# Designing a minibinder against a RelE/StbE family toxin

The target is a type II toxin-antitoxin system mRNA interferase toxin of the RelE/StbE family, from Peptoniphilaceae.

Target sequence: MRVIYSEKSLKSLKKLDKPIQKMIIHYMEKVGQLEEPRARGKALSANLRGFWRYRVSNYRIICEIDDDKLIICVVEVDHRKNIYKC

Starting binder: GVDPNSPYLQITIREKNGILTVIVEKKGRRKRYTTKVPDPKKDKRAHRKTVKKMVRKIAKDFGLTKYQANNLKESAVQVPEGGKYIYPFPN

The two are predicted to dock like this:
């Protein structure tokens, strides 16, 4: 599958250190090349039904997967510590 | 914004009002490509052919790999009216 990024997720990605940006992009590209991209992710439920979560180091990557278009859309990139912001 | 120190090639693909727009950003270079495209609902083959011609020019101008050019082509064919796709490819 091809991996694309929303404007919001790309903006978040660009705020990260360059090595971290490269690591996340390479990881997601490898996920898109898998025969079963969902196998490395976790399906989200309830109000996030249809979204998938991947973990790369200390970062969470939230995606939508479109089987008809063969696209993985990264919609959110978060550091795990963001849950502690005031 | 264009980041000259970006570790990747970024390609933005948009189609609106029958005009396909592709913006390529690589190591501080930024170039915008536009073309009129046939309505894919009326003539899918002509639409794909038009997209392919633009992708060949972009691939030559920026030295895209076969992988990058194929991904650009498939994404440009699939971008919906009013839609937008953004690809950061590793350098």

All structures and binding effects here are computed rather than measured, so they may be mistaken.

## The pairing strand and the second helix

Problem: What would you expect if Glu74→Ile + Lys84→Asn were applied to the starting binder?

Solution: Expect weaker binding, likely. Originally, binder Glu74 rests against target Arg2, and binder Lys84 forms a salt bridge with target Glu7. The variant cannot be placed reliably on the target. Both mutations remove a complementary charge, and this trial cannot divide the blame.

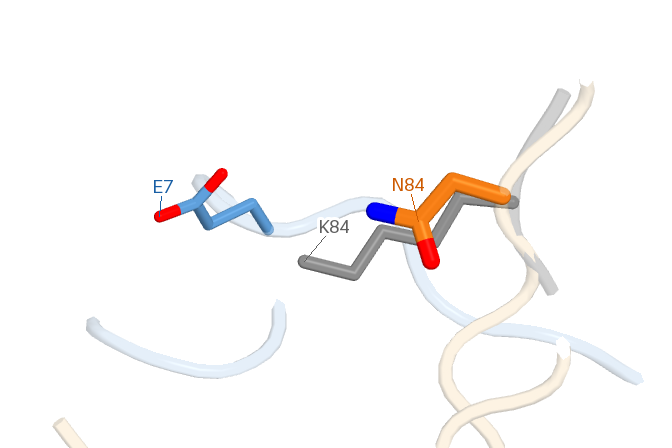
Lys84→Asn beside target Glu7, with the old side chain gray, the new one orange and the target blue. Only one of the repeated predictions is pictured each time, with dashes for its possible hydrogen bonds; the text goes by what most predictions agree on, which may be fewer bonds.

Problem: Will Lys84→Ala alone let the binder engage the target more strongly?

Solution: No, less strongly, by prediction. Alanine cannot form the salt bridge to target Glu7, and again no dependable bound structure emerges. The positive charge probably matters, and the starting design remains the running best.

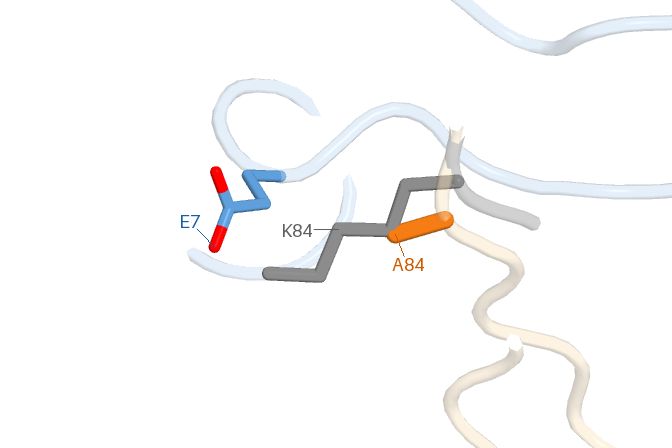
Lys84→Ala near target Glu7, with the variant overlaid on the earlier design's pose.

Problem: Does Pro88→Val make this a better binder?

Solution: Yes, it is predicted to, and the variant becomes the running best. Proline, in the binder's fourth strand, touches target Tyr5, Leu10 and Ile25; valine keeps only Tyr5 and Ile25. The contacts do not explain the gain, but valine may suit a strand better while staying hydrophobic.

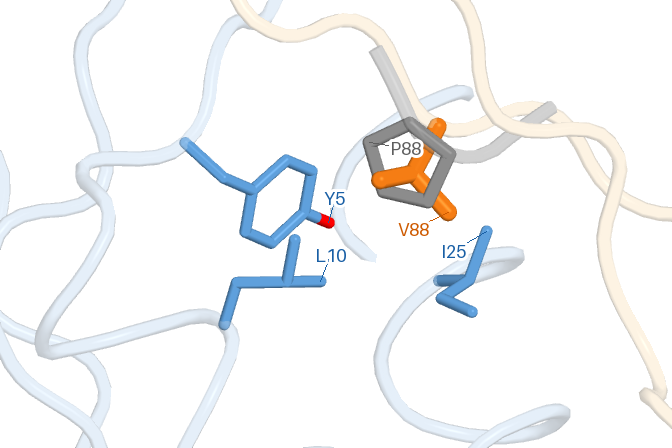
Pro88→Val among target Tyr5, Leu10 and Ile25.

Problem: What would you expect from Ile86→Met in the same binder strand?

Solution: Expect roughly unchanged binding. Both residues pair with target Tyr5 through a backbone hydrogen bond and lie against target Glu7 and Leu10. Methionine also reaches target Ser6, without evident benefit, so isoleucine stays.

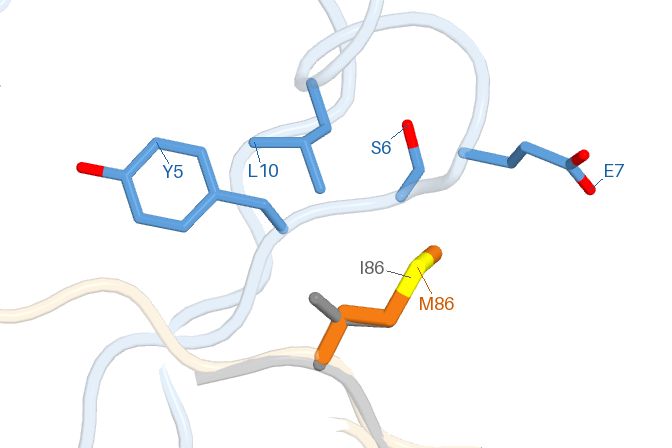
Ile86→Met with target Tyr5, Ser6, Glu7 and Leu10.

Problem: Will Val88→Asn let the binder hold the target more strongly?

Solution: No, predicted binding weakens. Asparagine touches target Tyr5 and Ile25 as valine does, but its polar amide is probably a poor match for that hydrophobic surface. Elsewhere, binder Tyr67 gains a hydrogen bond to target Glu29, while binder Gln10 loses one to target Lys14.

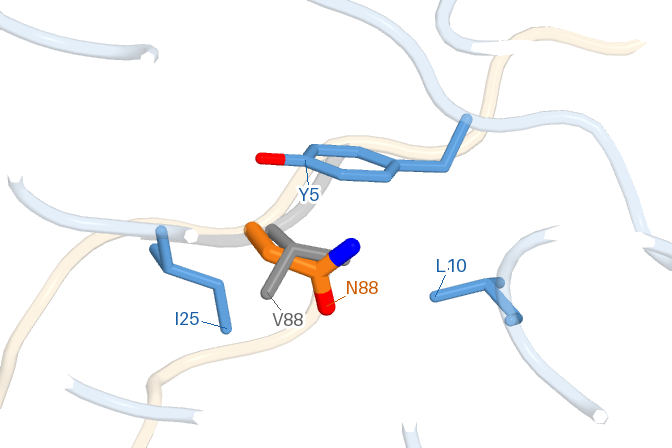
Val88→Asn facing target Tyr5, Leu10 and Ile25.

Problem: Does Glu74→Trp, in the binder's second helix, improve it?

Solution: No, it is predicted to be about the same. Glutamate lies against target Arg2, whereas tryptophan only grazes it. The negative charge here appears dispensable, though the running best keeps it.

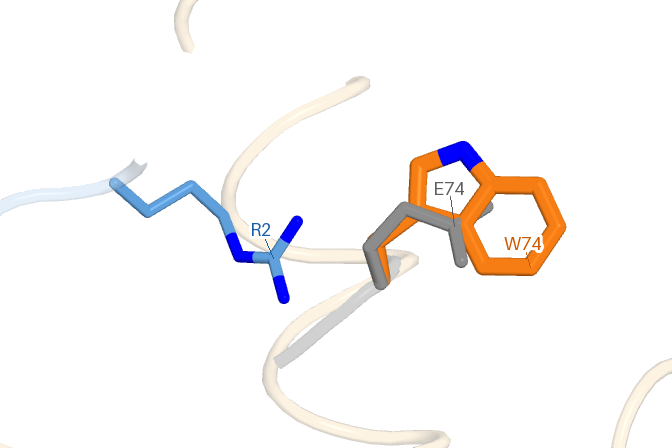
Glu74→Trp beside target Arg2.

Problem: What would you expect if the binder carried Ser75→Trp?

Solution: Expect much weaker binding. Serine hydrogen-bonds to target Arg2, and with tryptophan the binder finds no convincing placement. The large ring plausibly crowds the interface, besides removing the bonding hydroxyl.

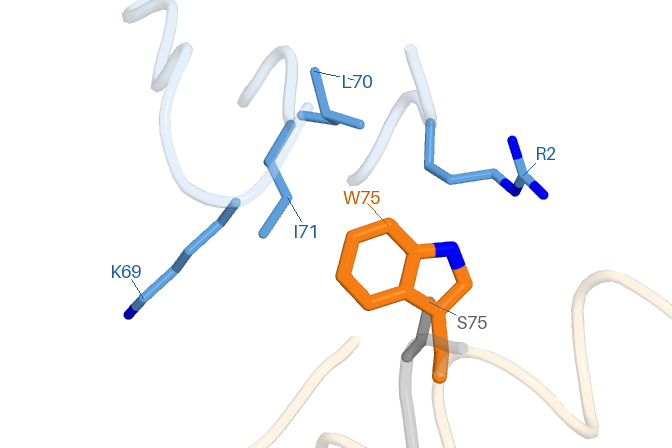
Ser75→Trp with target Arg2, Lys69, Leu70 and Ile71.

Problem: Will Lys84→Arg let the binder engage more strongly?

Solution: No, about as strongly in the prediction, so lysine stays. Arginine preserves the salt bridge to target Glu7. Alongside the alanine and asparagine trials, this suggests that positive charge matters more than which side chain supplies it.

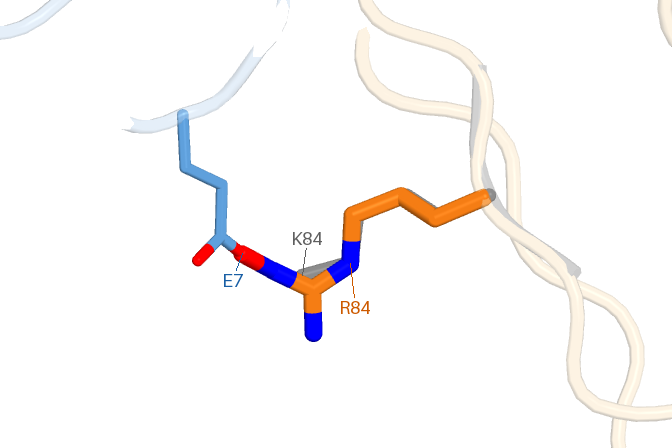
Lys84→Arg opposite target Glu7.

## The target's helical face and neighbouring strand

Problem: Does Tyr8→Gln + Tyr67→His make this a better binder?

Solution: No, a worse one is predicted. Binder Tyr8 lies against target Lys14 and Ile25, while glutamine merely brushes target Lys22 and Ile25. Binder Tyr67 meets target Glu29 and Gln33, while histidine makes no lasting contact. The salt bridge from binder Asp3 to target Lys18 also disappears. Reduced aromatic packing is a plausible cause, but neither mutation is tested alone.

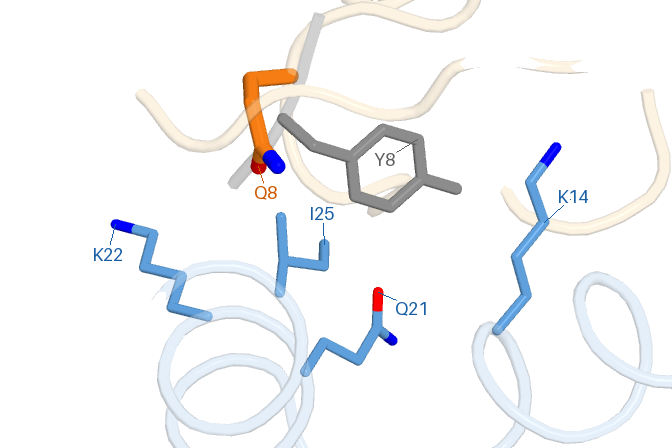
Tyr8→Gln with target Lys14, Gln21, Lys22 and Ile25.

Problem: What would you expect if Val88→Leu were applied to the binder?

Solution: Expect much stronger binding; this becomes the running best. Leucine keeps valine's contacts with target Tyr5 and Ile25 and also reaches target Leu10. The longer hydrophobic side chain probably fills this patch more completely. The gain comes even though binder Gln10 loses its hydrogen bond to target Lys14.

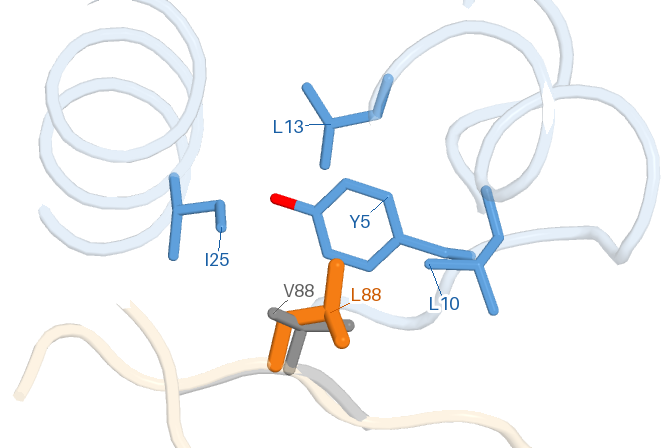
Val88→Leu among target Tyr5, Leu10, Leu13 and Ile25.

Problem: Will Pro90→Thr let the binder grip more strongly?

Solution: No, modelled binding is about the same, and proline stays. Proline sits against target Ile25, His26 and Glu29. Threonine keeps the first two, adds target Lys22, and hydrogen-bonds to Glu29 through both backbone and side chain. Binder Tyr67 loses a hydrogen bond to target Gln33, which may offset these additions.

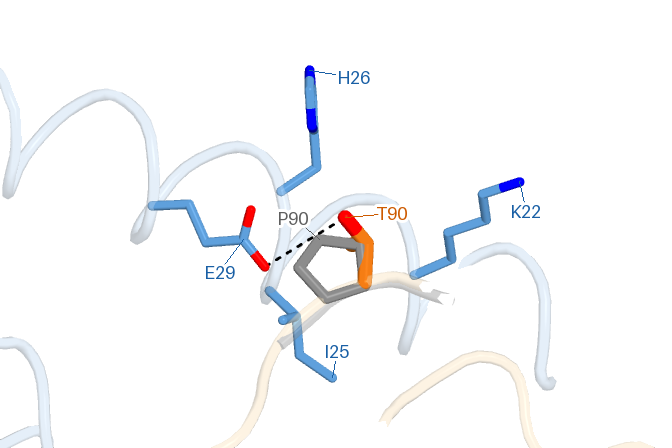
Pro90→Thr with target Lys22, Ile25, His26 and Glu29.

Problem: Does Asn71→Val + Tyr87→Leu make the binder better?

Solution: Yes, by prediction, and both mutations join the running best. At binder position 71, valine touches target Arg2 as asparagine does. Binder Tyr87 hydrogen-bonds to that arginine and lies along target Arg2, Val3 and Ile4, whereas leucine only skims the last two. Binder Ile86 gains packing against target Tyr5, but binder Tyr85 loses contact with target Ile71. These contacts do not readily explain the gain, and neither mutation can take sole credit.

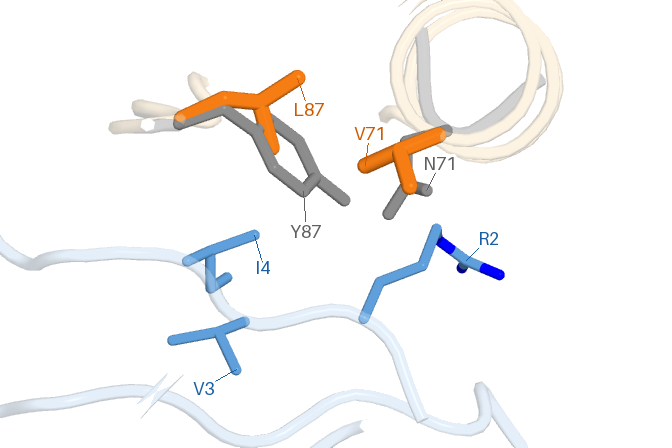
Asn71→Val + Tyr87→Leu near target Arg2, Val3 and Ile4.

## The binder's N-terminal loop, position 90 and first helix

Problem: What would you expect from Asp3→Trp + Pro90→Phe in the binder?

Solution: Expect far weaker binding. Tryptophan trades aspartate's salt bridge with target Lys18 for contacts with target Leu10, Lys14 and Gln21. Phenylalanine touches target Lys22 and Ile25 but gives up proline's contacts with target His26 and Glu29. Binder Asn91 also loses its backbone hydrogen bond to target Lys22. Either bulky ring, or both, may disturb the fit.

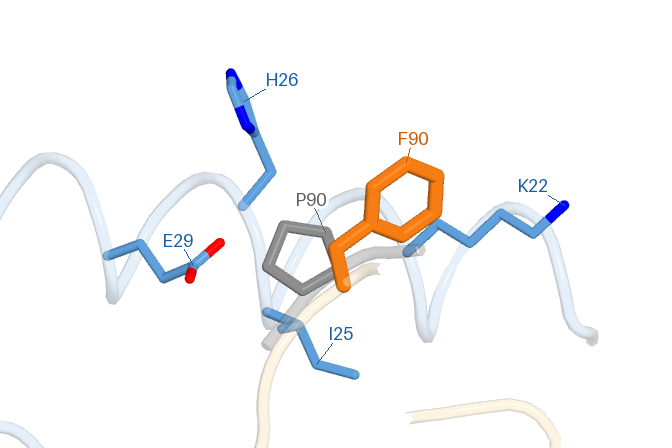
Pro90→Phe with target Lys22, Ile25, His26 and Glu29.

Problem: Will Asp3→Glu let the binder engage more strongly?

Solution: No, about as strongly, as computed, so aspartate stays. Glutamate keeps the charge but loses the salt bridge to target Lys18, which binder Asn5 now touches. That bridge therefore seems dispensable, and its loss alone is unlikely to explain the previous trial.

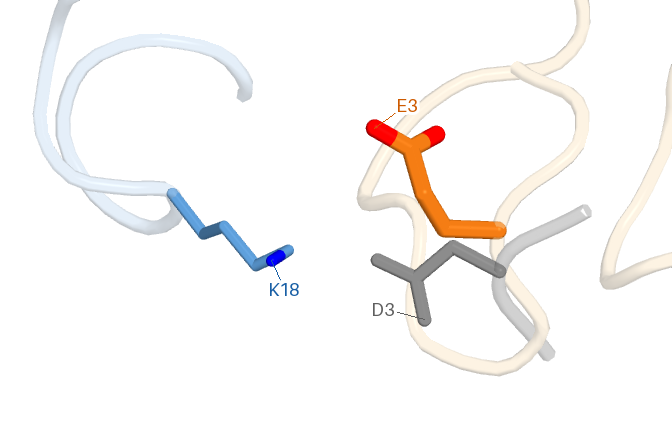
Asp3→Glu near target Lys18.

Problem: Does Met54→Leu, in the binder's first helix, improve it?

Solution: No, the prediction is essentially unchanged, and methionine stays. Neither residue maintains contact with the target, which probably explains why this conservative hydrophobic swap matters little.

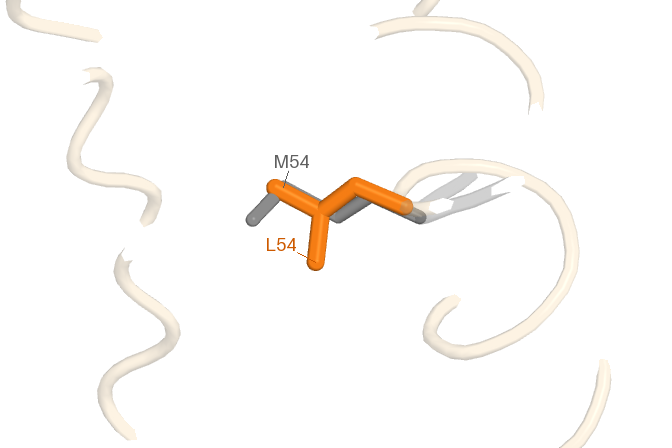
Met54→Leu, with no target residue close enough to draw.

Problem: What would you expect if the binder carried Pro7→Tyr + Pro90→Thr?

Solution: Expect weaker binding, likely. Binder Pro7 nestles against target Lys18, Gln21 and Lys22, while tyrosine retains only Lys18. Threonine again hydrogen-bonds to target Glu29. Binder Tyr8 and Gln10 gain hydrogen bonds, but binder Asp3, Tyr67 and Asn91 lose contacts. Because Pro90→Thr alone is neutral in an earlier running best, suspicion falls on Pro7→Tyr, though it is not tested separately.

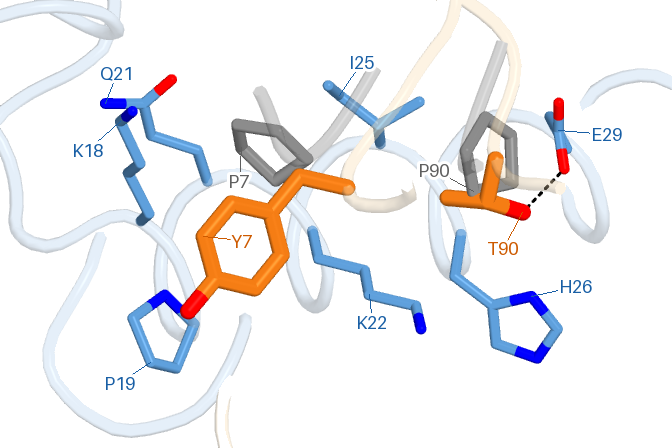
Pro7→Tyr + Pro90→Thr with target Lys18, Gln21, Lys22, Ile25, His26 and Glu29.

## The whole interface

The overall best design carries Asn71→Val + Tyr87→Leu + Pro88→Leu, the last reached by way of valine. It is predicted to bind far better than the start, with a confidently modelled interface.

Final binder: GVDPNSPYLQITIREKNGILTVIVEKKGRRKRYTTKVPDPKKDKRAHRKTVKKMVRKIAKDFGLTKYQANVLKESAVQVPEGGKYILLFPN

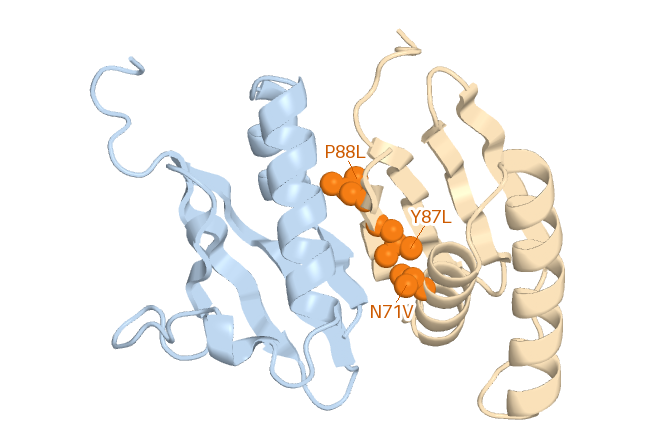
The final complex, with the target pale blue, the binder pale orange and side chains that differ from the start as orange spheres.

The predictions favor a binder strand that pairs with target Tyr5 through the backbone of position 86, where isoleucine and methionine both serve. The clearest gain is at binder position 88, facing target Tyr5, Leu10 and Ile25: leucine does best, ahead of valine, while proline and polar asparagine trail. Binder position 84 favors lysine or arginine opposite target Glu7.

Near target Arg2, the predictions favor small, hydrogen-bonding serine over tryptophan at binder position 75, and binder Val71 and Leu87 as a pair. Along the target's helical face, they support keeping binder Pro7, Tyr8 and Tyr67, although that evidence comes from paired mutations, with proline or threonine at binder position 90.

The binder changes to avoid, on these predictions, are removing the charge at 84, making 88 polar, adding bulk at 75, and placing large aromatic rings at 3 and 90 together.